The target is a peptidoglycan binding-like domain-containing protein, possibly just one domain of it.

Target sequence: MDIQEDTLAPIVIDLGTARKGQLDESWLRMFGGWIKILLKSMFGDVDIPVKVRGTPSEIRSFAGALNGEKNYMQALQQYGLNDKKTYANKYTLNKSIEKFEKTTGLKWPFK

Starting nanobody sequence, numbered sequentially like the target: QVQLQESGGGLVQPGGSLRLSCAASGTIVSDNPMGWYRQAPGKERELVASIFPDGSTDYAESVEGRFTISRDNVKNTLYLQMNSLKPEDTAMYYCRDFDSGSWGQGTQVTVSS

All structures and outcomes here are computed predictions, and none has been measured.

We begin in the binder's CDR3 with D99Y, which replaces an aspartate salt-bridged to the target's K40. Predicted binding by this variant trails that of the starting design by a wide margin, and no reliable complex emerges. Tyrosine both removes the charge pair and adds bulk, and either could be costly in this pose. The starting sequence remains the working design.

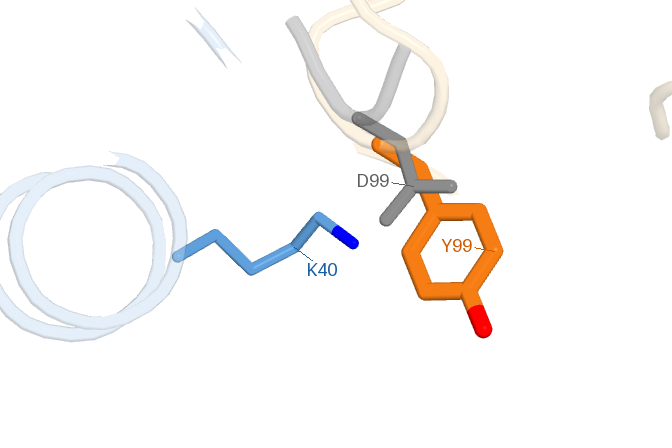
D99Y beside target K40, with the old side chain in gray, the new one in orange and the target in blue. Each close-up shows one of several predicted models, with close polar atoms joined by dashes; the text follows the consensus of the predictions, so the two can differ.

Next door, S100I replaces a serine that only grazes target V46. Where this swap is made, predicted affinity drops sharply and the binder's placement becomes uncertain. Isoleucine might seem a natural partner for valine, so the contacts offer little explanation. Perhaps the CDR3 loop cannot accommodate a β-branched residue here.

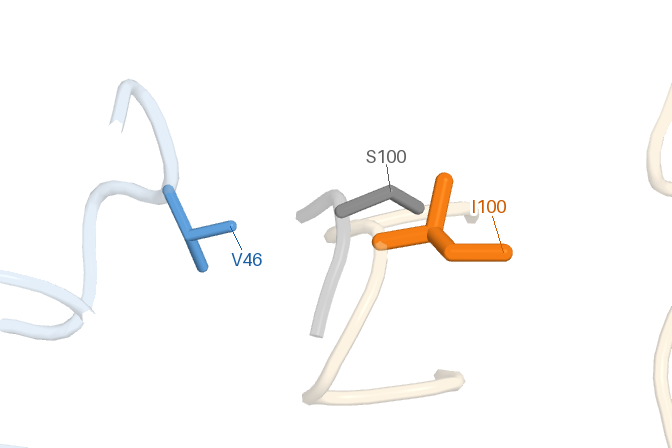
S100I beside target V46.

F98L changes a CDR3 phenylalanine resting against the target's W34, I37 and I48. Under this variant, interaction with the target is predicted to be favoured. The leucine keeps I37 and I48 but gives up W34, which suggests that a smaller, flexible hydrophobe fits this spot more comfortably than a rigid ring. F98L enters the working design.

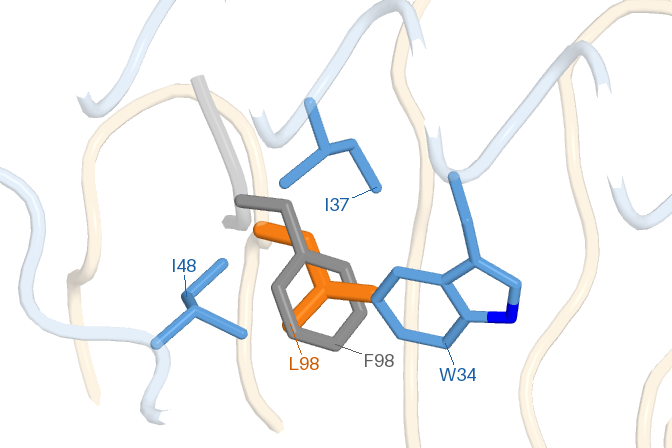
F98L with target W34, I37 and I48.

The next variant combines F52L, D54E, D99Y and S100Q. In CDR2, F52 covers target M30, G33, W34 and I37, while D54 brushes R29. In CDR3, D99 pairs with target K40 and S100 skims V46. The combination is predicted to be strongly unfavorable for binding, with no dependable docking. D99Y was damaging alone and may suffice to explain this, so we learn little about the other swaps.

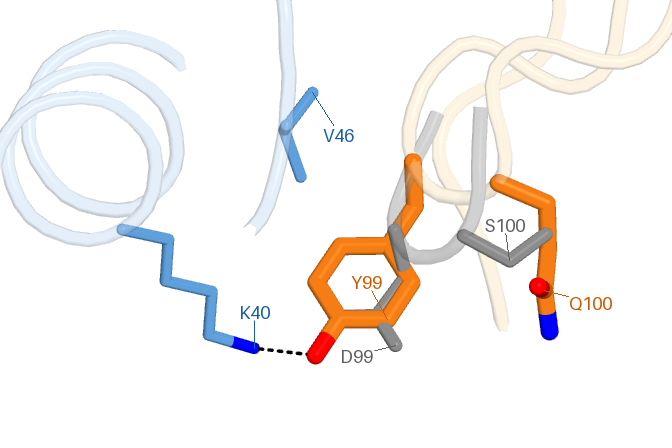
D99Y and S100Q with target K40 and V46.

S56D puts an acid in place of a CDR2 serine that lies against target R29. Modelled binding by this variant falls far behind that of the working design, and the complex is no longer well defined. One might have expected a salt bridge to the arginine, and the contacts don't explain the loss. A nearby opposite charge evidently guarantees nothing.

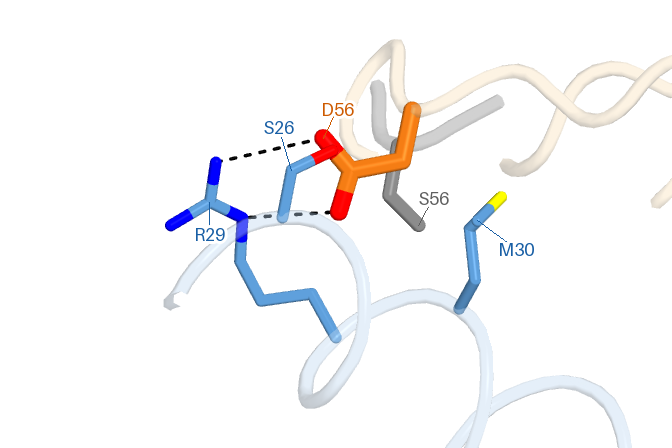
S56D near target S26, R29 and M30.

P33K, D54E, L98F and D99H are made together. The binder's P33, in CDR1, sits on target I37, D54 lightly meets R29, L98 contacts I37 and I48, and D99 holds the salt bridge to K40. With these swaps, expected affinity falls steeply and no convincing pose remains. The variant undoes the helpful leucine, removes the charge pair and puts a lysine by a hydrophobic residue, any of which could contribute.

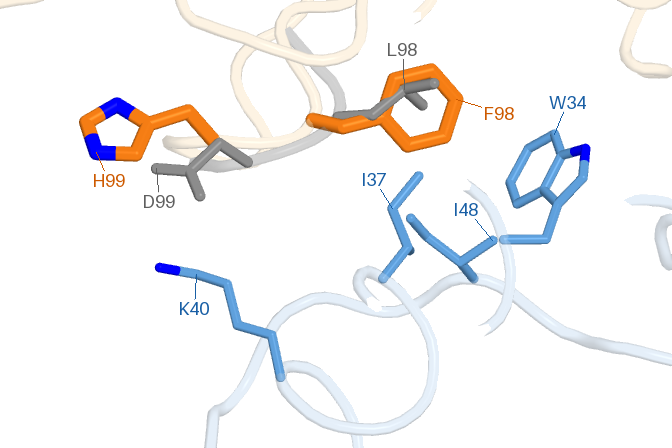
L98F and D99H laid onto the earlier pose, with target W34, I37, K40 and I48.

R96Y and G101I both alter CDR3, where R96 hydrogen-bonds to the backbone of target D47 and G101 just reaches V46. Under this variant, the interaction is predicted to be heavily disfavoured, and the binder cannot be placed with confidence. Losing the hydrogen bond could matter, as could stiffening the loop by replacing its glycine, but the two effects can't be separated.

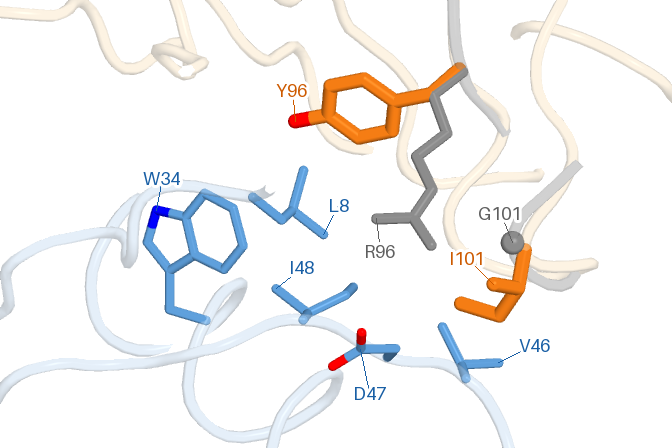
R96Y and G101I laid onto the earlier pose, with target L8, W34, V46, D47 and I48.

Now take P33L, D58A, Y59R and D99T. The binder's P33 rests on target I37, D58 lies against M30 and hydrogen-bonds to W34, Y59 has no persistent contact, and D99 pairs with K40. This set is predicted to be favorable for binding, and it becomes the working design.

The pose shifts. L33 meets target V46, and A58 settles against G33 and W34. R59 brushes M30 and W34, while T99 brushes D45 and V46. Elsewhere in the binder, F52 leaves target G33 and W34 for K36 and K40 while keeping I37, D54 gains a salt bridge to K36, and R96 loses its bond to the D47 backbone. A small alanine may let CDR2 approach the helix at its glycine, though no swap can be credited individually. The salt bridge from position 99 is dispensable in this arrangement.

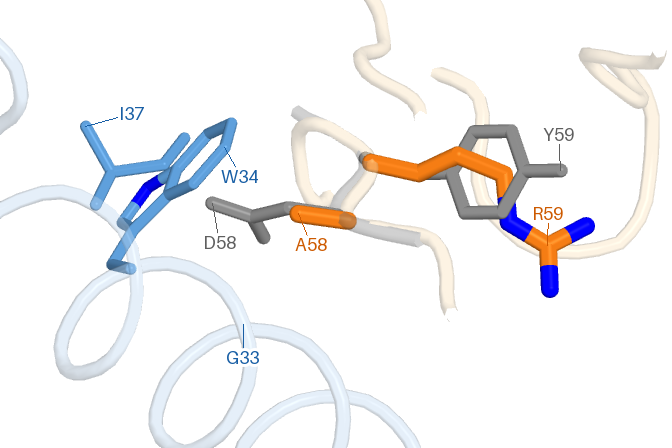
D58A and Y59R with target G33, W34 and I37, the old binder laid onto the new pose.

L33Q replaces the CDR1 leucine that now contacts target V46. Computed binding by this variant is much weaker than that of the working design, with no trustworthy pose. Glutamine is similar in size but ends in a polar amide, so the likely cost is losing a nonpolar partner for the valine.

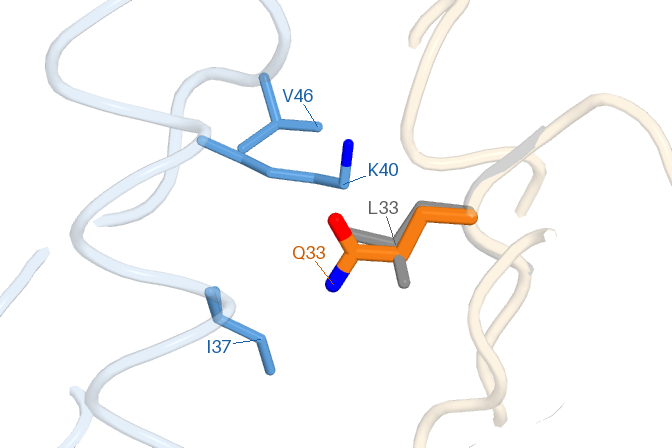
L33Q laid onto the earlier pose, with target I37, K40 and V46.

Another variant carries S56D, A58S, R59K and T99S. In the shifted pose, the binder's S56 hydrogen-bonds to target K36 and A58 sits against G33 and W34. R59 grazes M30 and W34, and T99 grazes D45 and V46. Where these swaps are made, predicted affinity plunges and the docking becomes unreliable. Most are conservative, but S56D was harmful in the previous pose, and a hydroxyl at 58 may suit its close, nonpolar contact poorly.

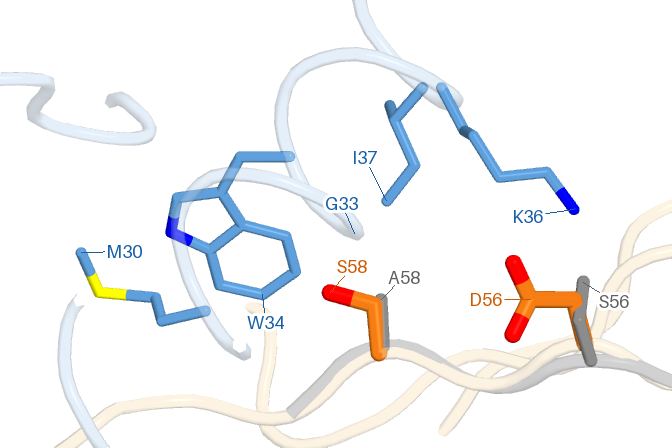
S56D and A58S laid onto the earlier pose, with target M30, G33, W34, K36 and I37.

S50V, F52Y, D54Y and S56D rework CDR2. S50 lightly touches target I37, F52 lies across K36, I37 and K40, and both D54 and S56 make polar bonds to K36. Under this variant, the modelled interaction is strongly disfavoured, leaving no clear binding mode. Changing both polar partners of K36 is a plausible cause, although the added bulk at 50 and 52 could also count.

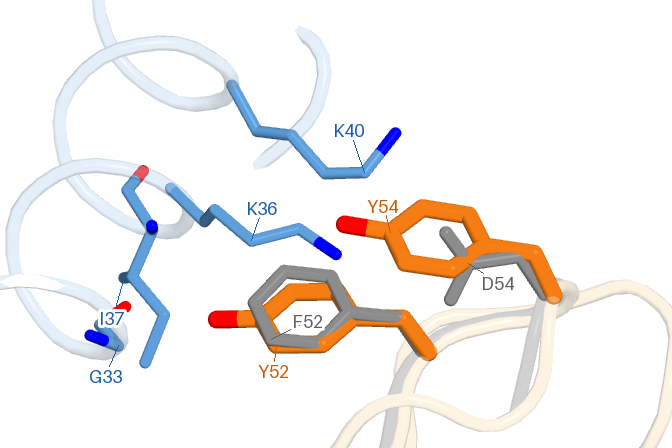
F52Y and D54Y laid onto the earlier pose, with target G33, K36, I37 and K40.

A58S and R59Y change the alanine against target G33 and W34 and the arginine at the edge of M30 and W34. The pair is predicted to be highly unfavorable for binding, and no credible complex forms. Serine at 58 again accompanies a large loss, consistent with a preference for alanine, but the return to tyrosine at 59 could equally be responsible.

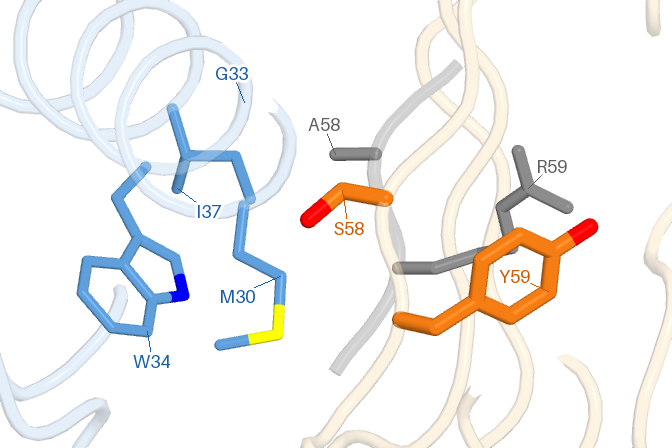
A58S and R59Y with target M30, G33, W34 and I37.

F52V and L98V shrink two binder hydrophobes. F52 spans target K36, I37 and K40, whereas L98 now makes only light contact with D45, V46 and I48. Predicted binding by this variant lags far behind that of the working design, and its orientation is unresolved. Valine probably cannot cover the helix surface as the ring does, and it may also be too short at 98.

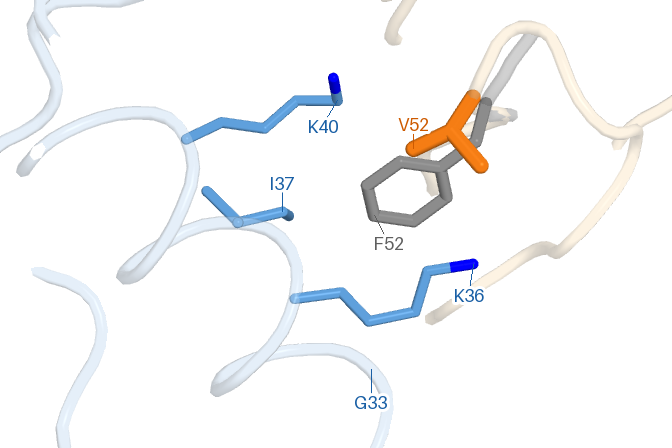
F52V laid onto the earlier pose, with target G33, K36, I37 and K40.

L33I exchanges the CDR1 leucine on target V46 for its isomer. With this swap, the binder's predicted affinity slips. A pose survives, but the isoleucine contacts K40 instead of V46. Since polar glutamine fared worse still, the position appears to care about both hydrophobicity and shape, with leucine's branching better placed to reach the valine.

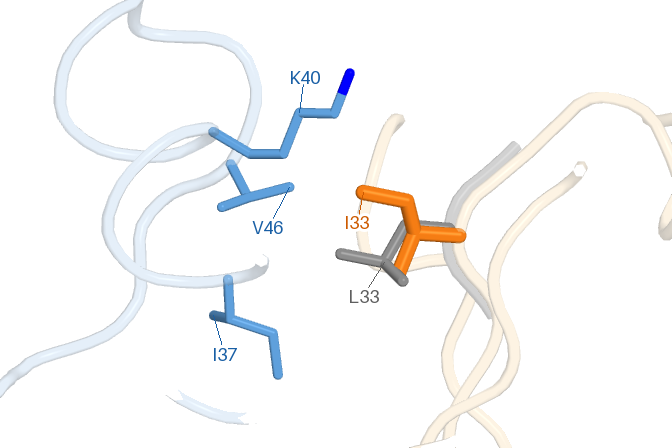
L33I with target I37, K40 and V46.

F52Y, A58D, L98R and T99K add polar and charged groups. The binder's F52 covers target K36, I37 and K40, A58 abuts G33 and W34, and L98 and T99 skim the loop around D45 and V46. Under this variant, interaction is expected to be greatly disfavoured, and the pose cannot be trusted. The shifted pose may leave little room for aspartate at 58, and arginine may suit the hydrophobic neighbours of 98 poorly, but neither swap is tested alone.

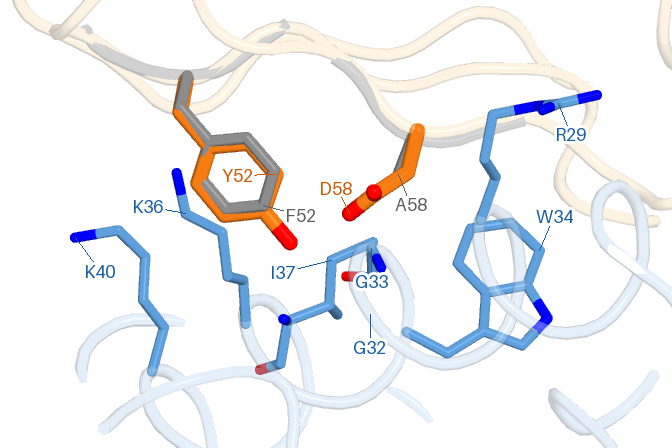
F52Y and A58D laid onto the earlier pose, with target residues including G33, W34, K36, I37 and K40.

S50H, D54P, R96P and T99L come together. The binder's D54 is salt-bridged to target K36. The other contacts are faint: S50 with target I37, R96 with L8 and D47, and T99 with D45 and V46. The set is computed to be very unfavorable for binding, with no well-supported complex. Besides removing the salt bridge, it introduces prolines that could distort the backbone of CDR2 and CDR3.

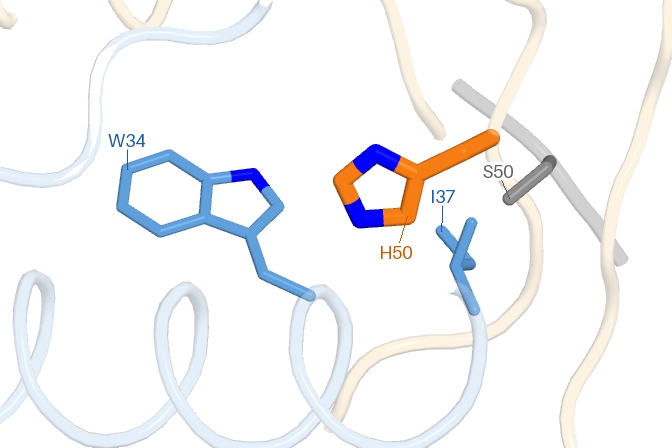
S50H with target W34 and I37.

F52E and T99Y replace the ring lying over target K36, I37 and K40 and the threonine brushing D45 and V46. Modelled binding by this variant trails that of the working design. E52 still contacts both lysines and forms a salt bridge with K40, Y99 rests on D45 and V46, and a like-charge approach between binder E61 and target D24 disappears. Those look like gains, but position 52 loses I37. That hydrophobic contact may be worth more than an exposed charge pair, though the tyrosine could share the blame.

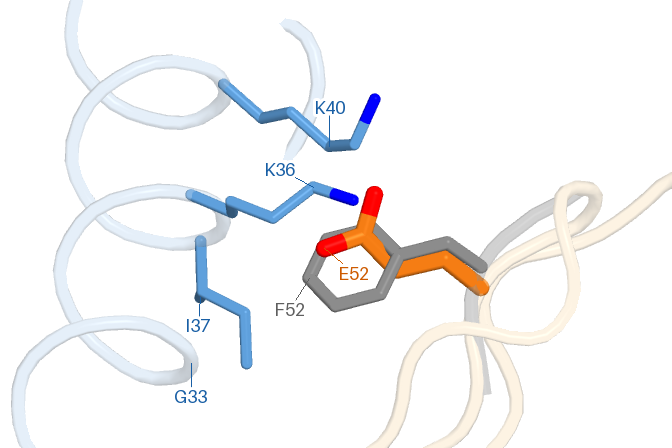
F52E with target G33, K36, I37 and K40.

I28T and T99N change a CDR1 isoleucine with no lasting target contact and the CDR3 threonine at the edge of target D45 and V46. Where these swaps are made, predicted affinity climbs. T28 stays clear of the target, while N99 hydrogen-bonds to the backbone of D45. That bond is the likelier explanation, although an indirect effect of I28T can't be excluded. Both swaps join the working design.

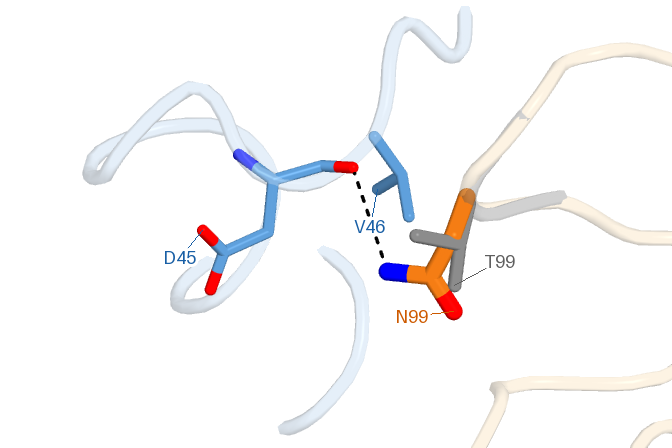
T99N with target D45 and V46.

This variant is the best of the run, with a confidently modelled interface and predicted binding far better than at the start. It differs from the starting sequence by I28T, P33L, D58A, Y59R, F98L and D99N.

Final sequence: QVQLQESGGGLVQPGGSLRLSCAASGTTVSDNLMGWYRQAPGKERELVASIFPDGSTARAESVEGRFTISRDNVKNTLYLQMNSLKPEDTAMYYCRDLNSGSWGQGTQVTVSS

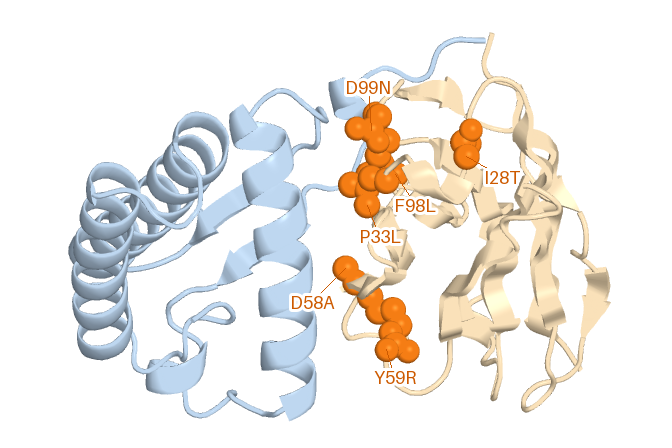
The final complex, with the target in pale blue, the binder in pale orange and the changed side chains as orange spheres.

The predictions favor a binder that lays CDR2 along the target helix from G33 to K40. That means phenylalanine at 52 across K36, I37 and K40, a small alanine at 58 against G33 and W34, and aspartate at 54 and serine at 56 to engage K36. Toward the target's D45 to I48 loop, they favor leucine at 98 against I48 and asparagine at 99 to bond with the D45 backbone. Leucine is also preferred at 33, although its V46 contact is not prominent in the final model. Several of these preferences rest on combined swaps.

The framework carries the rest of the interface and was never varied. The binder's R45 makes backbone hydrogen bonds with target T7 and A9, while Y37, E44, R45 and W103 gather around target L8. Binder L47 meets target W34, E64 pairs with R29, and E61 rests on W27 despite lying near the like-charged D24.

The single swaps argue against glutamine or isoleucine at 33 and, at least in the earlier pose, against aspartate at 56, phenylalanine at 98, tyrosine at 99 and isoleucine at 100. The combined swaps suggest, less firmly, avoiding polar residues at 58 in the shifted pose and keeping the hydrophobic cover over target I37, even when a new salt bridge is on offer.